Researcher: The target is a bacterial nuclear transport factor 2 family protein: MNRLIAALFALLATTAAAQDTDAEGELRQLLDEFMAGASANDAEMHDRFWSEDLVYTSSSGKRFGKAEIMQGLAEAPAEPEQAGPTYSARAVETRVFGDTAVITFTLVASTDGDEETRYFNTGVFRLDSDQWRAVAWQATKAVD

The starting nanobody, numbered sequentially along the chain, is: EVQLVESGGGLVQAGGSLRLSCVASGIYYHLDNMAWYRQPPGNERDWVATIVGDTTYYADSVKGRFTVSRDNAKNTLYLQMNSLEPEDTATYYCWDYDWPIWGQGTLVTVSS

Here is the predicted structure of the unmutated complex.
Amino acid sequence: MNRLIAALFALLATTAAAQDTDAEGELRQLLDEFMAGASANDAEMHDRFWSEDLVYTSSSGKRFGKAEIMQGLAEAPAEPEQAGPTYSARAVETRVFGDTAVITFTLVASTDGDEETRYFNTGVFRLDSDQWRAVAWQATKAVD
Amino acid sequence: EVQLVESGGGLVQAGGSLRLSCVASGIYYHLDNMAWYRQPPGNERDWVATIVGDTTYYADSVKGRFTVSRDNAKNTLYLQMNSLEPEDTATYYCWDYDWPIWGQGTLVTVSS
Repeated sequence: MNRLIAALFALLATTAAAQDTDAEGELRQLLDEFMAGASANDAEMHDRFWSEDLVYTSSSGKRFGKAEIMQGLAEAPAEPEQAGPTYSARAVETRVFGDTAVITFTLVASTDGDEETRYFNTGVFRLDSDQWRAVAWQATKAVD
Repeated sequence: EVQLVESGGGLVQAGGSLRLSCVASGIYYHLDNMAWYRQPPGNERDWVATIVGDTTYYADSVKGRFTVSRDNAKNTLYLQMNSLEPEDTATYYCWDYDWPIWGQGTLVTVSS
């Protein structure tokens, strides 16, 4: 009895710690996959990433939702790799609050490894049916 | 309503120059992430040039001949086209990555 209870308690504690690490790790992996998909105009990745009730505020001050993003992807012609910068995320911080998470990071637009343009990004995510999706997004061009 | 309106197209002899404009209408508009595309007659739209922040990118076929620039005070994106060739004949469109929307296009015809 006592040894079975102790073993069960230790398993529960291990599972709880793994769940917290899993949520932060899942969101980091999701952001990495999205950055790769965004560079490739991957409509499937965008559809996975954004929630249907998304509010997106762009660095140029425009506000739109998921429908506008998906329409833009469908209308965009294929671009050669040289058509623009390579995007990466730097200084990623993730804070998880149950079924809500906030990710902040610096988006870096680079050409040939040179740092060119930086944007401060804040994204709010919600856990829906065991999947994290962005429900709010703000991008602001960095000044420095 | 936000719109992009291209202008400055026309007929020009090979070796000539044109400057295209793309005027964005709307309050508090920044032309930060923009591109020029062109559609030759009977063909698909092809990428020409991109501007992201202060950095510009060009298709190999136009490098050294075309220059993209921006004047945010006028909400205008420019494409300066020099040393024009018959292969540059197309309808030219501006594209806003951040909205995203297309302009209506302006026709450039380069004669031999």

Modeller: All structures and binding effects here are model predictions, and experiments could show something different.

Researcher: With the starting design as the reference, what does Tyr28Gly/Tyr29Asn/Asp96Ser do?

Modeller: It is strongly disfavored by the calculation. In the reference, the binder's CDR1 Tyr29 rests against and hydrogen-bonds to target Lys62, while its CDR3 Asp96 forms a salt bridge with that lysine. Tyr28 has no lasting contact. The candidate has no reliable placement, perhaps because the lysine loses both a ring and a countercharge.

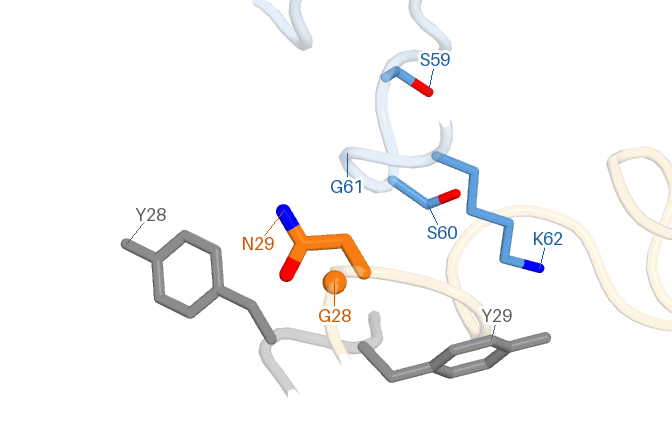
Tyr29Asn and Tyr28Gly are overlaid on the reference pose near target Ser60 and Lys62, with old side chains gray, new ones orange and target residues blue. The close-ups each come from a single predicted structure, whose polar contacts are dashed; the text follows the consensus of the predictions, so the two can differ.

Researcher: What about His30Asn/Tyr57Phe/Asp98Glu?

Modeller: The modelled interaction is essentially unchanged, so the reference stays. CDR2 Phe57 keeps the tyrosine's contacts with target Ala83, Gly84, Pro85 and Thr111, but lacks the hydroxyl for bonding to Thr111. Binder Asn30 sits closer to target Ser60, and Glu98 trades contact with target Ser58 for hydrogen bonds to Ser59 and the Ser60 backbone. Gains and losses may cancel.

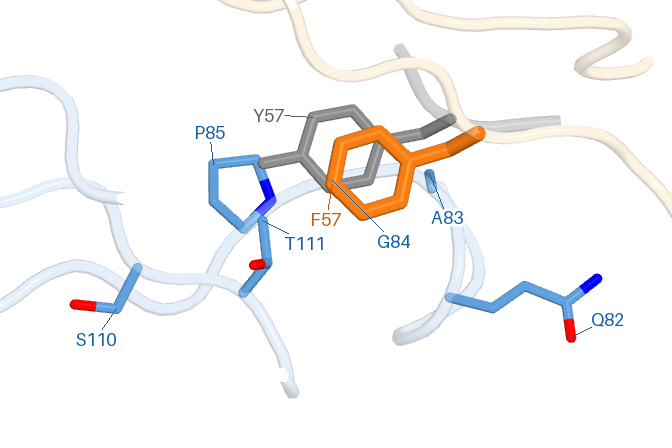
Tyr57Phe is shown beside target Ala83, Gly84, Pro85 and Thr111.

Researcher: And Tyr29Asn/Asp96Phe/Tyr97Ser?

Modeller: This is predicted to weaken binding greatly. It removes the same partners of target Lys62, along with the CDR3 tyrosine that touches and hydrogen-bonds to target Glu79. The pose is too uncertain to describe new contacts or single out a swap.

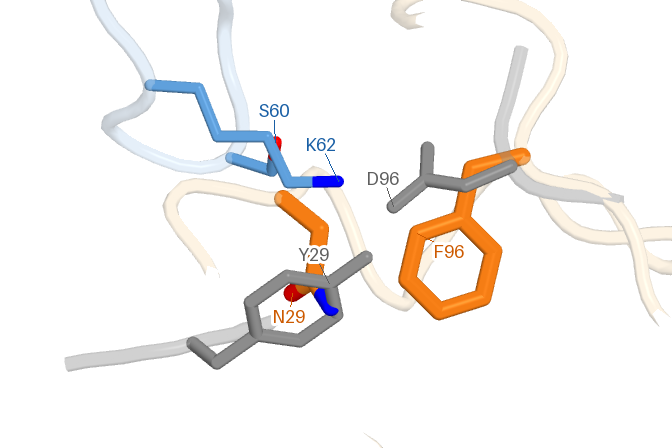
Tyr29Asn and Asp96Phe are overlaid on the reference pose near target Ser60 and Lys62.

Researcher: How does Asp54Val/Thr55Ala/Trp95Asp fare?

Modeller: It underperforms badly in silico, with no dependable pose. In the reference, CDR2 Asp54 has no stable partner, Thr55 hydrogen-bonds to target Glu116, and CDR3 Trp95 lies against target Gly72 and Ala76. A small charged residue is plausibly a poor substitute for a broad ring there.

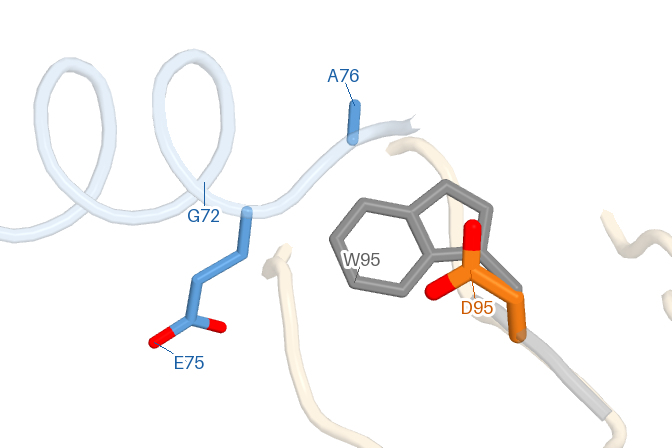
Trp95Asp is overlaid on the reference pose near target Gly72, Glu75 and Ala76.

Researcher: What happens with Trp95Phe/Tyr97Leu/Asp98Tyr, all in CDR3?

Modeller: The modelled interaction gets much weaker. The ring facing target Gly72 and Ala76 shrinks, the group that bonds to target Glu79 disappears, and a bulky ring replaces the acid beside target Ser58. With the placement unresolved, contacts cannot show which matters most.

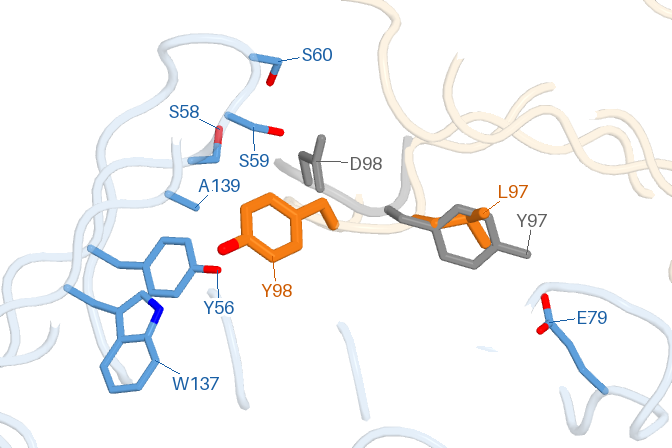
Asp98Tyr and Tyr97Leu are overlaid on the reference pose near target Ser58, Ser59, Ser60 and Glu79.

Researcher: Next is Val52Tyr/Tyr57Asn/Asp98Thr.

Modeller: The calculation disfavors it, and its pose is uncertain. In the reference, binder Val52 and Tyr57 both meet target Pro85, and Asp98 meets target Ser58. Phenylalanine preserved the packing at binder position 57, so losing the ring altogether may contribute.

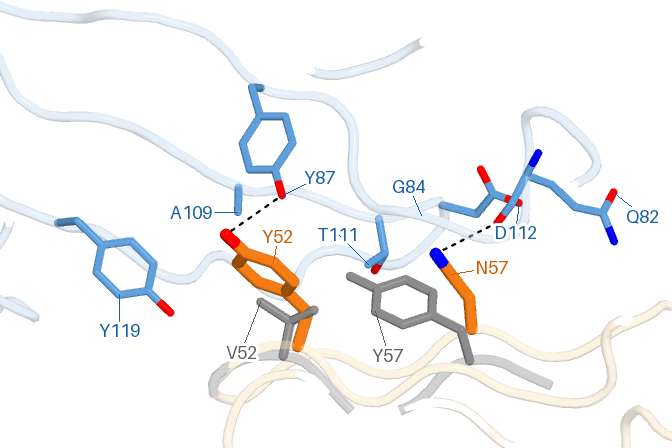
Tyr57Asn and Val52Tyr are shown with target Gly84, Tyr87, Ala109 and Thr111.

Researcher: What does Asn33His/Trp99Leu/Pro100Tyr give?

Modeller: It is predicted to strengthen binding greatly and becomes the reference. Binder Pro100 touched only target Gly72, whereas Tyr100 nestles among target His46, Tyr56, Phe64, Ile69 and Leu73, a largely hydrophobic patch between helices and strands. Leu99 keeps the tryptophan's contact with target Lys62 and adds Ser60. In CDR1, Asn33's hydrogen bond to target Tyr119 gives way to His33 touching and bonding to target Tyr87.

The pose shifts too: binder Tyr37 leaves target Glu79 for Asn41, and binder Val2 meets target Lys62 as Tyr29 loses its packing there. Burying the new tyrosine is an attractive explanation, but no swap is tested alone.

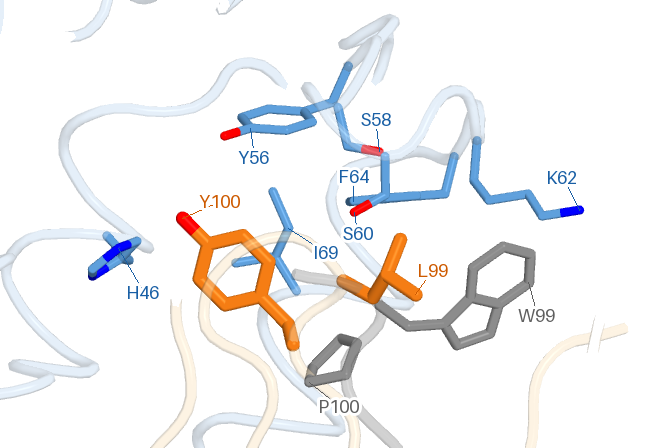
Pro100Tyr and Trp99Leu are shown with target His46, Tyr56, Lys62, Phe64 and Ile69.

Researcher: From this reference, what about Val52Met/Gly53Ala/Tyr58Lys in CDR2?

Modeller: It underperforms in silico. Binder Val52 now lies against target Ala109, Thr117 and Tyr119, with a backbone hydrogen bond to Thr117. Met52 adds target Tyr87 but loses that bond, Ala53 presses on target Lys141, and Lys58 loses the tyrosine's faint contact with target Gln82. The pose moves and binder Asp32 loses its salt bridge to target Lys141, suggesting that extra bulk displaces the loops.

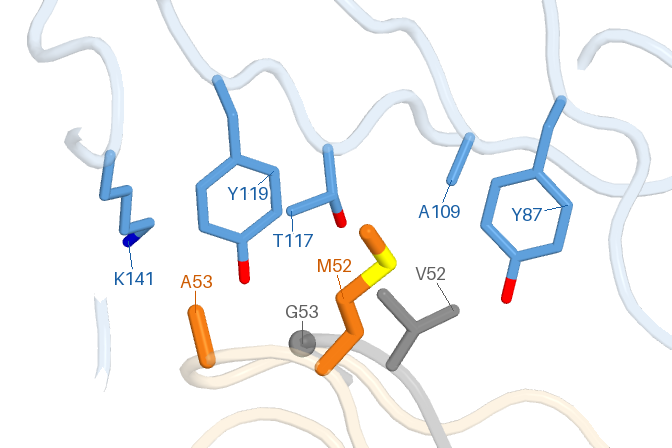
Val52Met and Gly53Ala are shown against target Tyr87, Ala109, Thr117, Tyr119 and Lys141.

Researcher: And Gly53Glu/Asp98Lys/Tyr100Gly?

Modeller: The modelled interaction becomes far weaker, and no trustworthy pose emerges. Glycine leaves no side chain for the patch around target Phe64, and lysine reverses the charge of the residue bonding to target Ser59 and Ser60. Either could hurt, as could enlarging binder Gly53 near target Thr117.

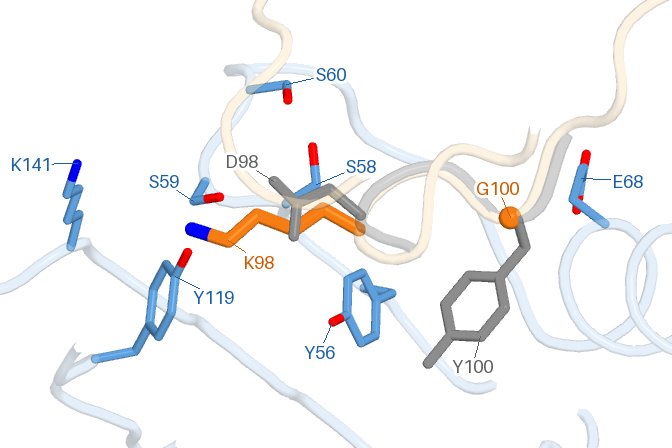
Asp98Lys and Tyr100Gly are overlaid on the reference pose near target Tyr56, Ser59, Ser60 and Glu68.

Researcher: How about Ile27Trp/Val52Trp/Tyr97Thr?

Modeller: This is heavily disfavored by the calculation. CDR1 Trp27 covers target Ser60 and Lys62, where isoleucine only grazed the lysine, and Thr97 drops a marginal contact with target Asn41. Trp52 reaches target Pro85 and Tyr87 but gives up Thr117 and Tyr119, while binder His33 loses Tyr87. The large ring may be crowding out the histidine.

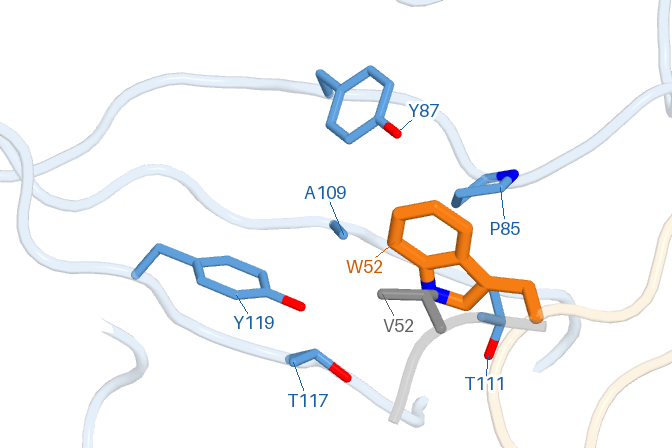
Val52Trp is shown among target Pro85, Tyr87, Ala109, Thr117 and Tyr119.

Researcher: What comes of Asp32Ser/Thr55Lys/Asp98Glu?

Modeller: Predicted binding weakens sharply. Binder Ser32 hydrogen-bonds to target Tyr119 but cannot replace the salt bridge to Lys141. Binder Lys55 keeps contact with target Thr111 and pairs with Asp114, while Glu98 bonds to target Ser59 but no longer Ser60. The pose shifts, taking binder Val52 off target Ala109. The new salt bridge apparently does not offset the losses.

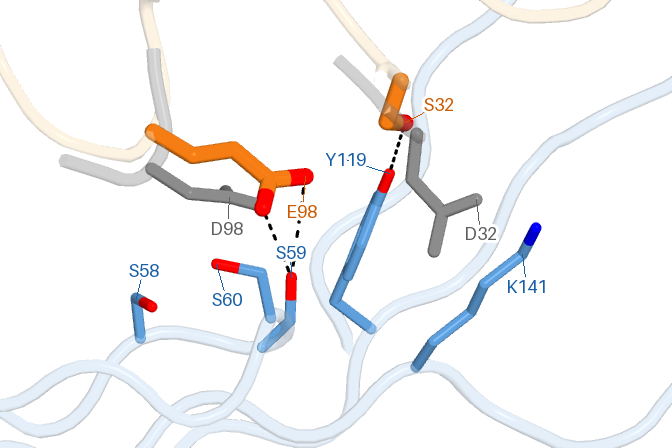
Asp98Glu and Asp32Ser are shown near target Ser59, Ser60, Tyr119 and Lys141.

Researcher: And Tyr57Phe/Tyr97Ile/Asp98Glu?

Modeller: It outperforms the reference in silico and takes its place. Binder Phe57 stays against target Pro85, Ser110 and Thr111, without the tyrosine's hydrogen bonds to their strand and loop backbone. Ile97 just brushes target Tyr87 instead of Asn41. The longer Glu98 bonds to the target's Ser60 backbone and Tyr119, leaving Ser59, and framework Glu44 gains target Pro77 and the Ala78 backbone.

Glu98 also appears in the unchanged candidate, alongside Phe57, and in a much weaker one, so any benefit probably depends on context.

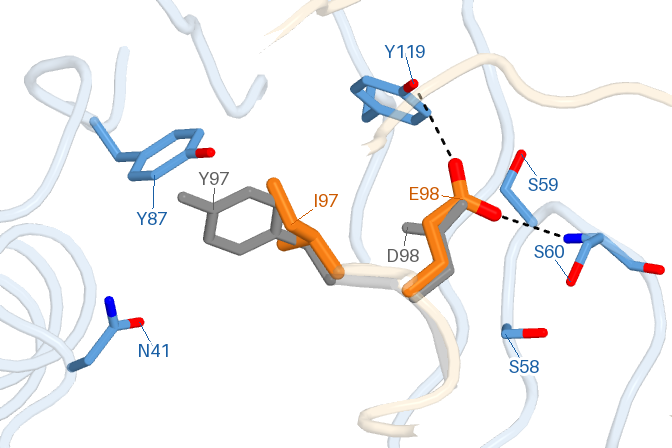
Asp98Glu and Tyr97Ile are shown with target Asn41, Ser60, Tyr87 and Tyr119.

Researcher: Against that reference, how does Val52Tyr/Thr55Ile/Ala59Tyr do?

Modeller: It underperforms by a wide margin in silico. Binder Tyr52 adds target Pro85 and Tyr87, hydrogen-bonding to the latter, but loses the backbone bond to Thr117. Ile55 sits more firmly on target Glu115 through Thr117, and Tyr59, like alanine, only skims target Gln82. As the pose shifts, binder His33 moves from target Tyr87 to Tyr119, and binder Asp32 loses its salt bridge, though Asp54 picks up target Lys141. Bulk at position 52 may again be displacing neighbours.

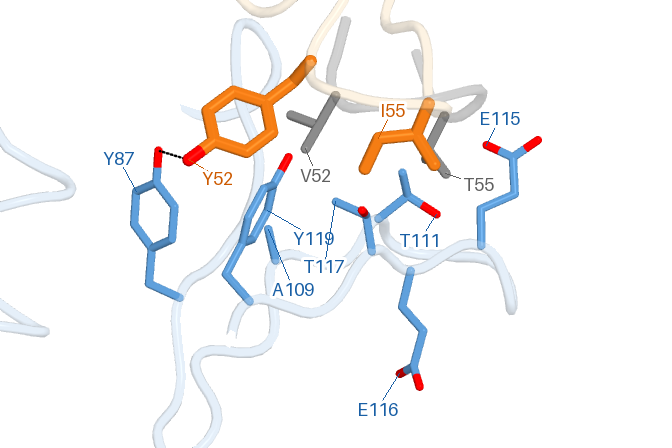
Val52Tyr and Thr55Ile are shown with target Tyr87, Glu115, Thr117 and Tyr119.

Researcher: What about Asp32Trp/Glu98Tyr/Tyr100Trp?

Modeller: The calculation strongly disfavors it and settles on no clear pose. Rings replace the acid paired with target Lys141 and the acid bonded to target Ser60 and Tyr119. Tryptophan might also be too large for the patch at target Phe64, but that cannot be separated out.

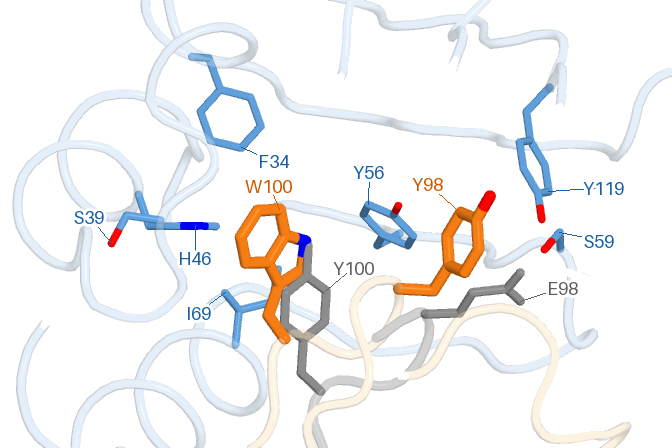
Tyr100Trp and Glu98Tyr are shown near target His46, Tyr56, Ser59, Ile69 and Tyr119.

Researcher: And Val52Leu/Gly53Glu/Glu98Arg?

Modeller: The modelled interaction gets much weaker. Binder Leu52 retains only target Thr117, without the backbone bond. Glu53, replacing a glycine with little contact, forms a salt bridge to target Lys141, but binder Asp32 loses its own. Arg98 engages target Ser58 through Ser60 while leaving Tyr119, and binder His33 again abandons target Tyr87. The new contacts seem to come at the expense of established ones.

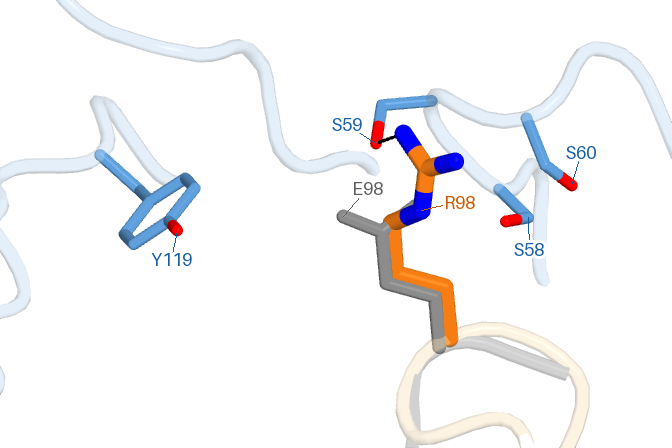
Glu98Arg is shown beside target Ser58, Ser59, Ser60 and Tyr119.

Researcher: Which design is best overall?

Modeller: The one carrying Asn33His/Tyr57Phe/Tyr97Ile/Asp98Glu/Trp99Leu/Pro100Tyr, which has a confidently modelled interface and is predicted to bind far better than the start: EVQLVESGGGLVQAGGSLRLSCVASGIYYHLDHMAWYRQPPGNERDWVATIVGDTTFYADSVKGRFTVSRDNAKNTLYLQMNSLEPEDTATYYCWDIELYIWGQGTLVTVSS

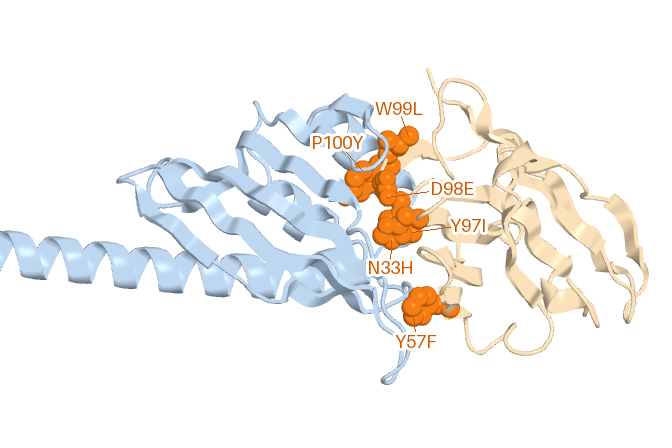
The final complex is shown with the target pale blue, the binder pale orange and side chains that differ from the start as orange spheres.

Researcher: What does this target want from a binder?

Modeller: With the caveat that swaps always come in groups, the predictions favor a hydrophobic CDR3: Tyr100 among target His46, Phe64, Ile69 and Leu73, Leu99 against target Lys62 and Phe64, and Trp95 against target Asn41 and Leu73. They favor acids at binder position 32, for target Lys141, and position 98, for target Ser60 and Tyr119, plus His33 at target Tyr87.

In CDR2, they favor compact Val52 and Gly53 at the target's strands and a ring at position 57 over target Pro85, with the hydroxyl optional. The framework contributes too, with Tyr37, Glu44, Arg45, Trp47, Asp60 and Trp102 lining the target's stretch from Gly72 to Gly84.

The predictions discourage enlarging binder positions 52 and 53, putting a base or ring at 98, and adding contacts that cost Asp32 or His33 its partner.